# Variants of an antibody Fv against a GreA/GreB domain protein

The target was the transcription elongation factor GreA/GreB C-terminal domain-containing protein from Bacillaceae.

Target sequence: MSHKVYHPLGESLIRQLAFIDKNCTEFISSYFSSDTREYLNFFYKYTHEVQKYLLSFSALSEDISVVPKIFIESQVSLMYLDNKQTEQFTICFPDQSDPDKGNISFLSPVGSQLLLRSAGEKLVLTTPGGSTEVFIKEIKFKSNW

Starting Fv, with heavy (HC) and light (LC) chains each numbered sequentially: VH: QVQLQESGPGLVKPSETLSLTCTVSGFSSRGSSYHWVRQAPGKGLEWLGVIYGRGRTKYNTPFTSRLTISVDTSKNQFSLKLSSVTAADTAVYYCARGFDNILQHWGQGTLVTVSS VL: EIVLTQSPDFQSVTPKEKVTITCRASQSVSSNLHWYQQKPDQSPKLLIKHASTLVSGIPSRFSGSGSGTDFTLTINSLEAEDAATYYCQQVKSYPFTFGQGTKLEIK

Structure prediction before any mutation:
């Protein structure tokens, strides 16, 4: 056997780091908008948190369906505090976005505000339609293929 | 699948109010936005305004005094009222649904003619 | 108000040729620029979102590029069914605005 059993979440996060590194380099070499530094800071913060989690990772002791923070490819259950309704989103890369199925880009207003948040956290989501307070009920990682 | 359908009178007299309703089926979320866009015969697209699911509205500048967009979530409908119409308001009127104001779903359009 | 100016207004094109349509914004819209196709007697259809992201189900011969003020829609190998009017739209600032349109016809 030329391989060990891999933790699916860890494997997904490693692939994400490779993808982000490839696209972040393209941004650095060709980026020319007023938002360049915000995107670079976001990518550096995100990859730092992913790497930090990967270094602390233990396949033997963790439930692979429960994640500590919202990463790309996380499924997030939100509760809107004004009416107690719940909505689920899957945070994804831009080319996988399908809002009708709840798949939202990590660059979208909702997606970008949710990244790296934790279950049990309250936050104010600001969108073009206004601001609303939400509670993060649950974060899951699943192979959404 | 999200589907949109415009309904309302196709003929409106000058100085009266143009009133249209858009019925929406399918998924809705807090990121959804509901737009009216019109197109005069042979002309380009003109954005009229937007209403968000919580009722916030924004209108194109020339229409701020004449245009009202409203939503009835219990009927999955949003509507357009344009007062004091003239022949210049003759157009095909489209309703559209977006996420983050990106218009992914459009109705078929309805021609409204302003004539005596 | 942000004015979007498309070029050209009209183009008669031969099938299988590469077609380039430009959209210039009067001020930066970052990547909040989207492209729509409208065939005669039909509703507009979204092609490209966020300047360069191809919408699912749209043929790969369509592509978009640009950021800030200068944007391009490219059809790499034109097909007869691509005869339509193309619009750019910005959603960076209210009021949201469309370009004046670019009509493509087949020779």
């Amino acid at each position: 056997m030329s391989h060990k059993v891999y933790h699916p979440l860890g494997e997904s996060l490693i692939r994400q780091l490779a993808f982000i590194d490839k696209n972040c380099t393209e941004f650095i070499s060709s980026y020319f908008s007023s938002d360049t530094r915000e995107y670079l800071n976001f990518f550096y913060k995100y990859t730092h948190e992913v790497q930090k989690y990967l270094l602390s990772f233990s396949a033997l002791s963790e439930d692979i369906s429960v994640v500590p923070k919202i990463f790309i490819e996380s499924q997030v259950s939100l509760m809107y505090l004004d009416n107690k309704q719940t909505e689920q989103f899957t945070i994804c890369f831009p080319d996988q976005s399908d809002p009708d199925k709840g798949n939202i880009s990590f660059l979208s207003p909702v997606g970008s505000q949710l990244l790296l948040r934790s279950a049990g956290e309250k936050l104010v989501l600001t969108t073009p339609g206004g601001s609303t307070e939400v509670f993060i009920k649950e974060i899951k990682f699943k192979s959404n293929w | 699948q999200v589907q949109l359908q415009e309904s309302g009178p196709g003929l409106v007299k000058p100085s009266e109010t143009l009133s249209l309703t858009c019925t929406v089926s399918g998924f809705s979320s807090r990121g959804s936005s509901y737009h009216w866009v019109r197109q005069a015969p042979g002309k380009g697209l003109e954005w009229l305004g937007v209403i968000y699911g919580r009722g916030r509205t924004k209108y194109n500048t020339p229409f701020t005094s004449r245009l009202t967009i409203s939503v009835d979530t219990s009927k999955n409908q949003f509507s357009l009222k344009l007062s004091s119409v003239t022949a210049a308001d003759t157009a095909v009127y489209y309703c559209a649904r977006g996420f983050d104001n990106i218009l992914q779903h459009w109705g078929q359009g309805t021609l409204v003619t302003v004539s005596s | 108000e942000i004015v979007l100016t498309q070029s050209p207004d009209f183009q008669s094109v031969t099938p299988k040729e590469k077609v380039t349509i430009t959209c210039r914004a009067s001020q930066s819209v970052s990547s909040n620029l989207h492209w729509y196709q409208q065939k005669p007697d039909q509703s507009p259809k979204l092609l490209i979102k966020h300047a360069s992201t191809l919408v699912s189900g749209i043929p790969s011969r369509f592509s978009g590029s640009g950021s800030g003020t200068d944007f391009t829609l490219t059809i790499n190998s034109l097909e007869a069914e691509d005869a339509a009017t193309y619009y750019c739209q910005q959603v960076k600032s209210y009021p949201f605005t469309f370009g004046q349109g670019t009509k493509l016809e087949i020779k």

All structures and effects described here were predicted rather than measured, and may not reflect real binding.

## HC Y52D

HC Tyr52, in CDR-H2, lay against target loop residues Pro128 and Gly129. The predicted effect of Y52D on binding was a large decrease. The mutant could not be placed reliably on the target and was dropped. Proline and glycine offer a surface suited to a flat ring, which a short, charged aspartate probably could not cover.

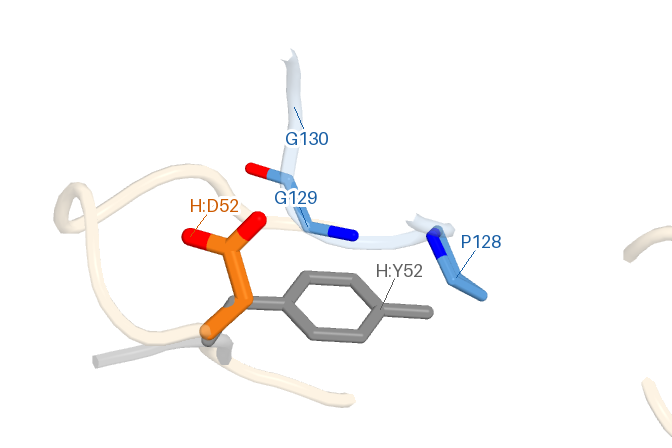
HC Y52D overlaid on the starting pose, with the old side chain gray, the new one orange, and target Pro128, Gly129 and Gly130 blue. Dashes in these pictures mark polar contacts in a single prediction; the text goes by what most predictions agree on, which may be fewer bonds.

## HC S29E

HC Ser29, in CDR-H1, only grazed target Glu87. The sequence containing S29E was predicted to bind more loosely and was set aside. No dependable pose emerged, but repulsion between neighboring glutamates was a plausible cause.

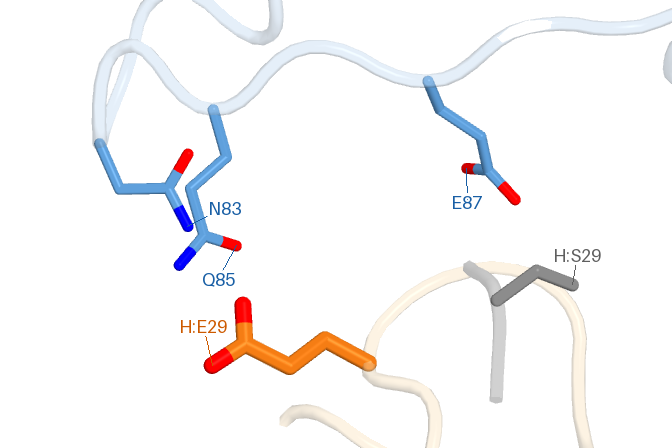
HC S29E overlaid on the starting pose, with target Asn83, Gln85 and Glu87.

## HC Q104P

HC Gln104, in CDR-H3, made marginal contact with target Pro99. The prediction flagged Q104P for a large loss of affinity and left the binding mode unresolved, so glutamine stayed. Proline restricts the backbone and lacks an amide hydrogen, and may have distorted the loop.

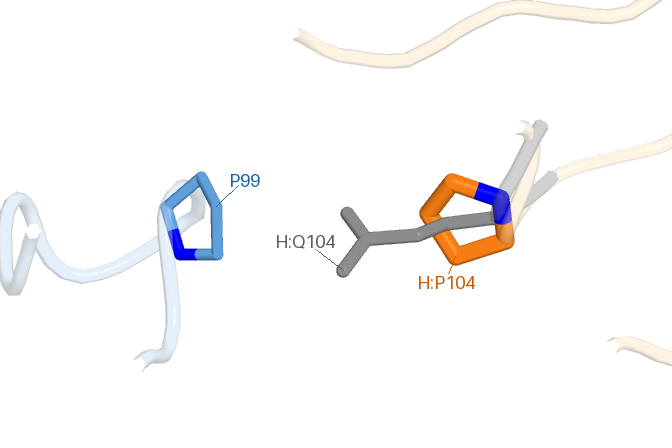
HC Q104P overlaid on the starting pose, with target Pro99.

## HC R30Y

HC Arg30, in CDR-H1, rested against target Tyr80, formed a salt bridge with Asp82 and hydrogen-bonded to Asn83. What R30Y did, essentially, was leave predicted binding as it was. HC Tyr30 replaced those contacts with a hydrogen bond from its backbone to target Glu87, suggesting that the arginine side chain was dispensable. The change was not adopted.

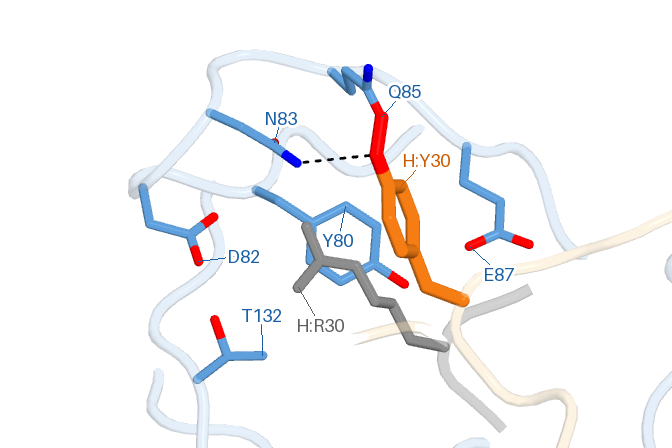
HC R30Y with target Tyr80, Asp82, Asn83 and Glu87.

## HC R30Y and D100M

This mutant paired R30Y with a change at HC Asp100, a CDR-H3 residue touching target Pro109. The pair was predicted to be strongly unfavorable for binding. It gave no reliable complex and was discarded. Since R30Y alone had been neutral, the loss probably came from D100M or from the combination.

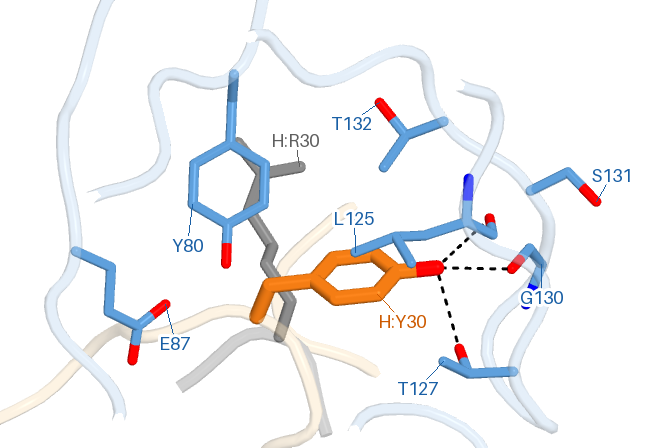
HC R30Y in the double mutant, with target Tyr80, Glu87, Leu125 and Thr127.

## HC H105R

HC His105, in CDR-H3, hydrogen-bonded to target Asp100. The computed effect of H105R on binding was an increase. Arginine formed a salt bridge with the same aspartate, and elsewhere LC His50 gained contact with target Tyr31. A full positive charge beside the carboxylate may have helped in this setting. This mutant became the current lead.

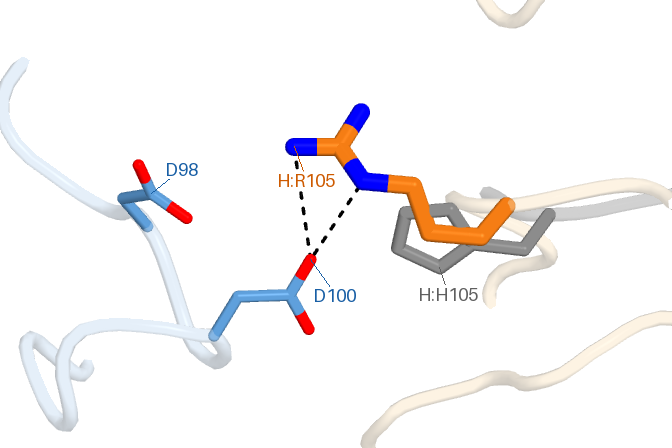
HC H105R with target Asp98 and Asp100.

## HC R56Y and D100L

In the current lead, HC Arg56 of CDR-H2 hydrogen-bonded to the backbone of target Pro128 and lay against Gly129, while HC Asp100 touched target Pro109. The sequence containing R56Y and D100L was predicted to bind far more loosely and was rejected. Its placement was uncertain, and neither change was tested alone. It did resemble the earlier double mutant in putting a hydrophobic residue at HC position 100.

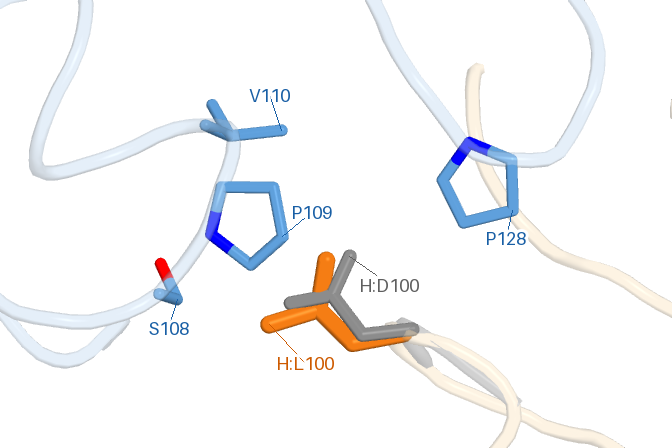
HC D100L overlaid on the current lead's pose, with target Ser108, Pro109 and Val110.

## LC V91T

LC Val91, in CDR-L3, had no persistent contact with the target. V91T was flagged as making little difference to predicted affinity. The similarly sized threonine also stayed out of contact. Elsewhere, LC Ser31 lost its bond to the backbone of target Ser30, and LC His50 and Thr53 released target Tyr31, suggesting that these contacts contributed little. Valine was kept.

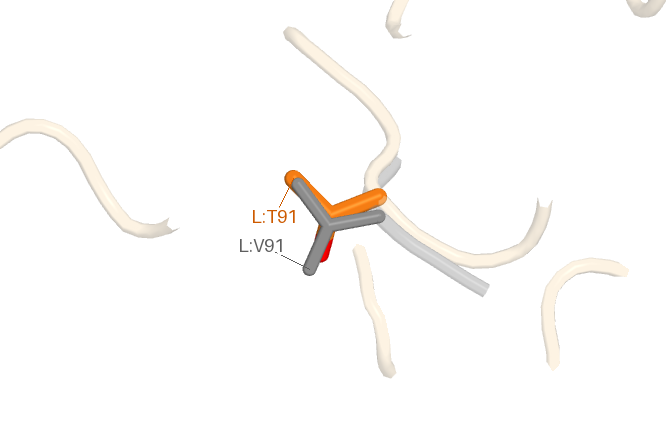
HC-paired light-chain change LC V91T, with no target residue near enough to be drawn.

## HC R56S and LC S28P

HC Arg56 engaged target Pro128 and Gly129, whereas LC Ser28, in CDR-L1, had no stable partner on the target. What R56S and S28P did together was reduce predicted binding. HC Ser56 hydrogen-bonded to the backbone of target Gly129, and LC Pro28 made no lasting contact. Loss of the arginine's reach and packing seemed the likelier cause, although the changes were not separated. Neither was retained.

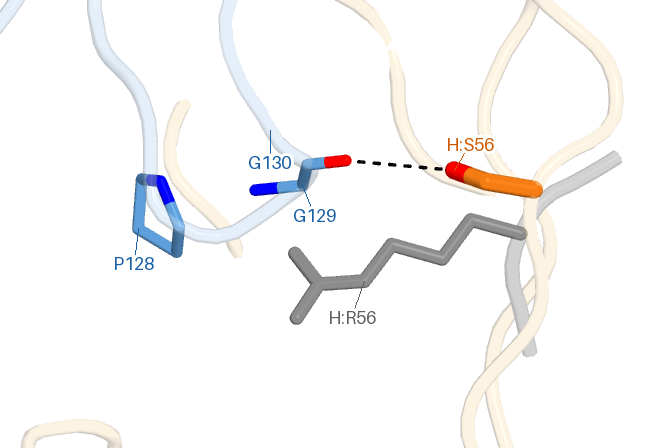
HC R56S with target Pro128, Gly129 and Gly130.

## HC R30S

This change shortened HC Arg30, which contacted target Tyr80, Asp82 and Asn83. R30S was predicted to be roughly neutral for binding. Serine hydrogen-bonded to target Tyr80, sat against Tyr80 and Phe89, and bonded to Glu87 through its own backbone. HC Ser28 also gained a hydrogen bond to target Glu87, and HC Ser29 met target Tyr80. These contacts may have offset the lost salt bridge, and the current lead stood.

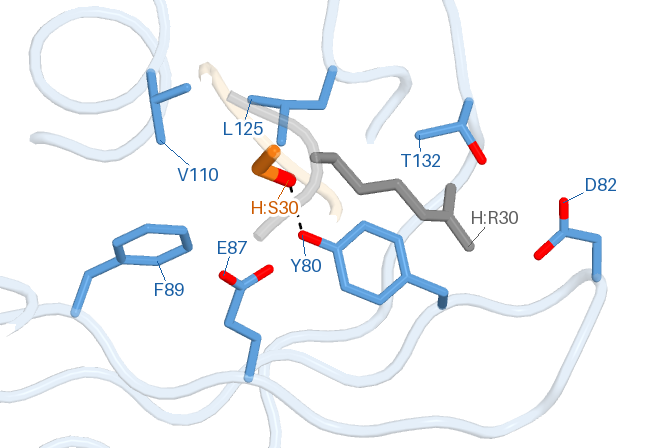
HC R30S with target Tyr80, Asp82, Glu87 and Phe89.

## HC R97K and R105H

HC Arg97 and Arg105, both in CDR-H3, each formed a salt bridge with target Asp100. The predicted effect of R97K with R105H was an increase in binding. HC Lys97 made no consistent target contact, the restored HC His105 hydrogen-bonded to and packed against target Asp100, and HC Gln104 lost contact with target Pro99.

This mutant became the current lead. It differed from the start only by R97K, so lysine was preferred over arginine when HC position 105 was histidine. The contacts did not explain why, as both salt bridges were lost.

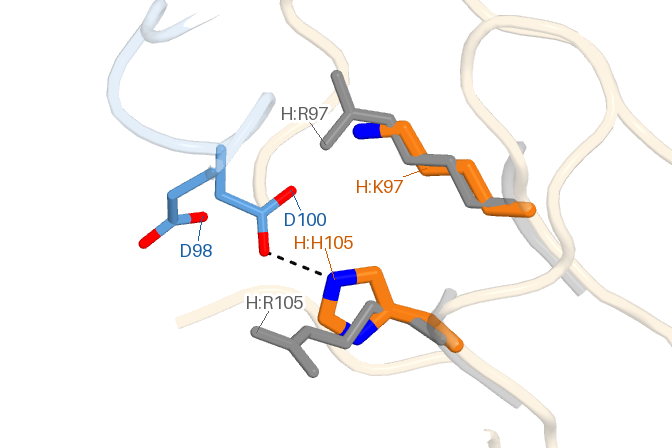
HC R97K and R105H with target Asp98 and Asp100.

## HC Q104P in the Lys97 background

HC Gln104 now lacked any regular target contact. The sequence containing Q104P was predicted to bind much more loosely, and no trustworthy pose was obtained. The same result in two backgrounds supported an effect on the CDR-H3 backbone rather than the loss of a contact. Glutamine was again retained.

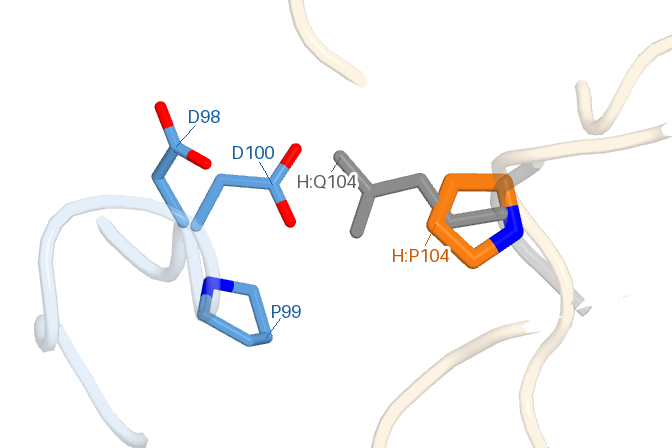
HC Q104P overlaid on the current lead's pose, with target Asp98, Pro99 and Asp100.

## HC G53Y and K97R

Neither HC Gly53, in CDR-H2, nor HC Lys97 touched the target consistently. G53Y with K97R was flagged for a large loss of predicted affinity. The mutant had no well-defined pose and was dropped. K97R undid the previous gain, and a tyrosine in place of glycine may also have strained or crowded CDR-H2, but its share was not isolated.

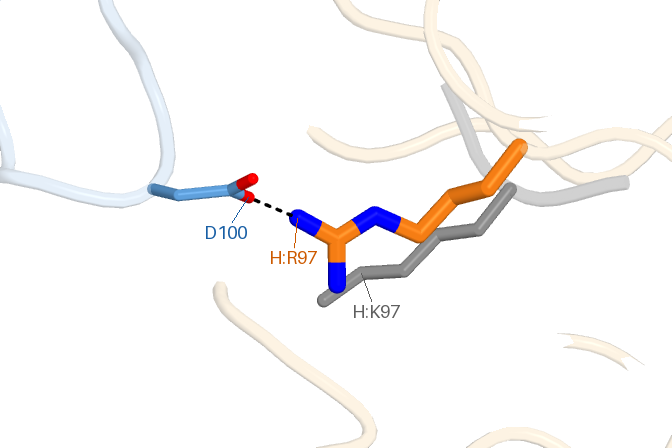
HC K97R in the double mutant, with target Asp100.

## HC R56T

HC Arg56 still bonded to the backbone of target Pro128 and covered Gly129. What R56T did was reduce modelled binding. Like serine before it, threonine made only a hydrogen bond to the backbone of target Gly129. This single change suggested that a short hydroxyl side chain could not replace the long arginine along this loop, and arginine stayed.

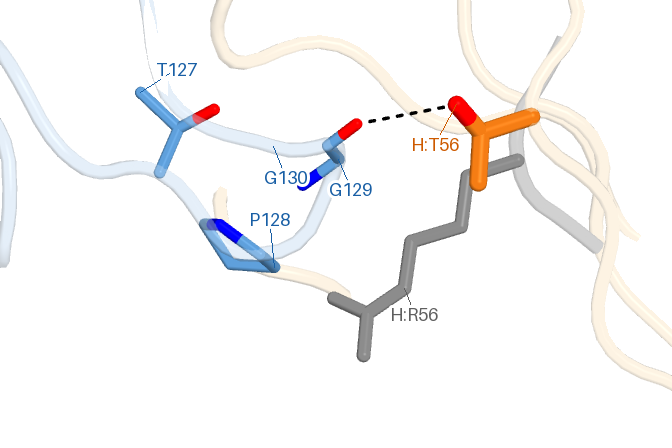
HC R56T with target Thr127, Pro128, Gly129 and Gly130.

## HC G31F

HC Gly31, in CDR-H1, made no sustained contact with the target. G31F was predicted to be favorable for binding. The new ring nestled against target Tyr80, Phe89, Val110, Leu125 and Thr127, while HC Asp100 lost contact with target Pro109. Phenylalanine probably buried a largely hydrophobic patch that glycine had left uncovered. This mutant became the current lead.

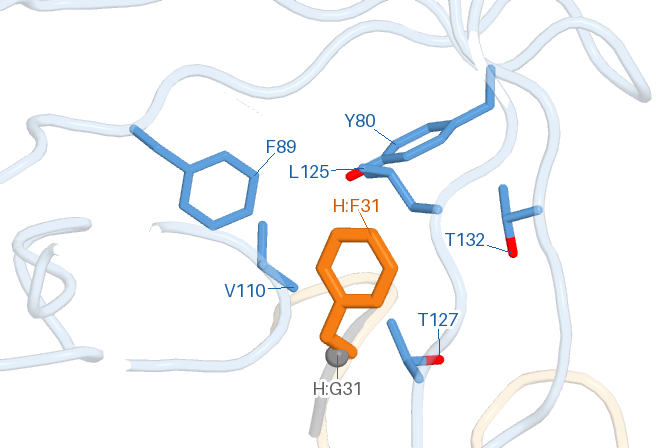
HC G31F with target Tyr80, Phe89, Val110, Leu125 and Thr127.

## HC R54L

HC Arg54, in CDR-H2, formed a salt bridge with target Asp82 and hydrogen-bonded to the backbone of Ser131. The predicted effect of R54L on binding was negligible. Leucine instead lay against target Gly129, Gly130 and Thr132. HC Arg30 exchanged its backbone bond to target Glu87 for a hydrogen bond to Asn83, and LC Thr53 met target Asp95. Packing apparently compensated for the lost polar contacts, and the change was not carried forward.

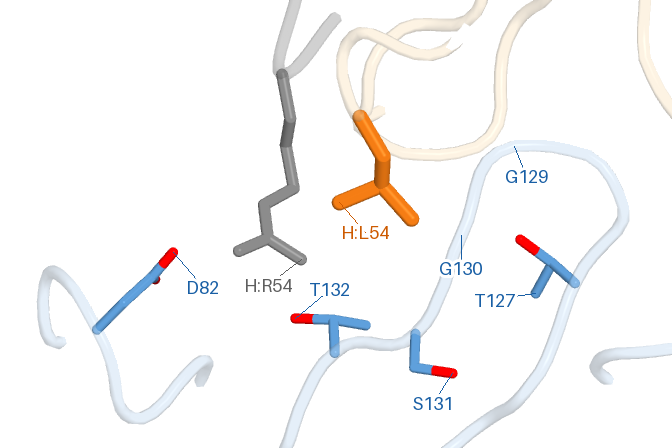
HC R54L with target Asp82, Gly129, Gly130, Ser131 and Thr132.

## The design with HC G31F and R97K

The best design overall carried HC G31F and R97K. Its predicted binding was far better than that of the start, and its interface was modelled with confidence.

Final sequence: VH: QVQLQESGPGLVKPSETLSLTCTVSGFSSRFSSYHWVRQAPGKGLEWLGVIYGRGRTKYNTPFTSRLTISVDTSKNQFSLKLSSVTAADTAVYYCAKGFDNILQHWGQGTLVTVSS VL: EIVLTQSPDFQSVTPKEKVTITCRASQSVSSNLHWYQQKPDQSPKLLIKHASTLVSGIPSRFSGSGSGTDFTLTINSLEAEDAATYYCQQVKSYPFTFGQGTKLEIK

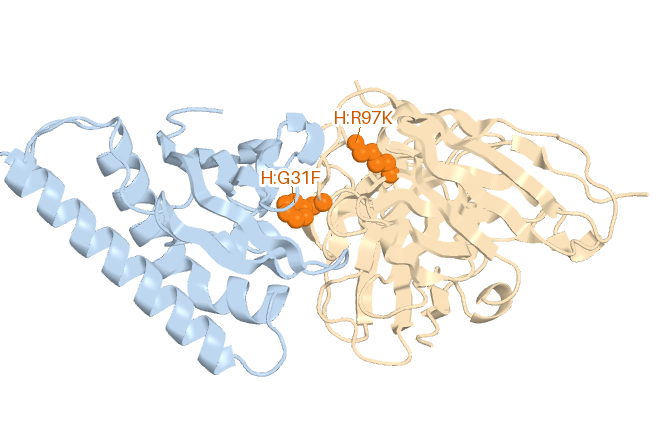
The whole final complex, with the target pale blue, the binder pale orange, and HC Phe31 and Lys97 as orange spheres.

## What the predictions favored

The heavy chain carried most of the interface. The predictions favored an aromatic residue at HC position 31, against the hydrophobic patch around target Tyr80, Phe89 and Leu125. Along target Pro128 and Gly129, they favored the ring of HC Tyr52 and the long side chain of HC Arg56. Near target Asp100, HC Lys97 with His105 was the best combination tested, ahead of those forming salt bridges.

Other contacts in the final model were never varied. HC Phe27 and Phe99 both met target Pro99, the latter also reaching target Phe89 and Ile104. LC Ser31 and Lys49 hydrogen-bonded to target Ser30 and Ser97, respectively.

HC positions 30 and 54 were tolerant, and either salt bridge to target Asp82 could be traded individually for other contacts. The predictions disfavored acidic residues at HC positions 29 and 52, short hydroxyl side chains at 56, and proline at 104. Hydrophobic residues at HC position 100 and tyrosine at 53 also appeared best avoided, although that evidence came only from double mutants.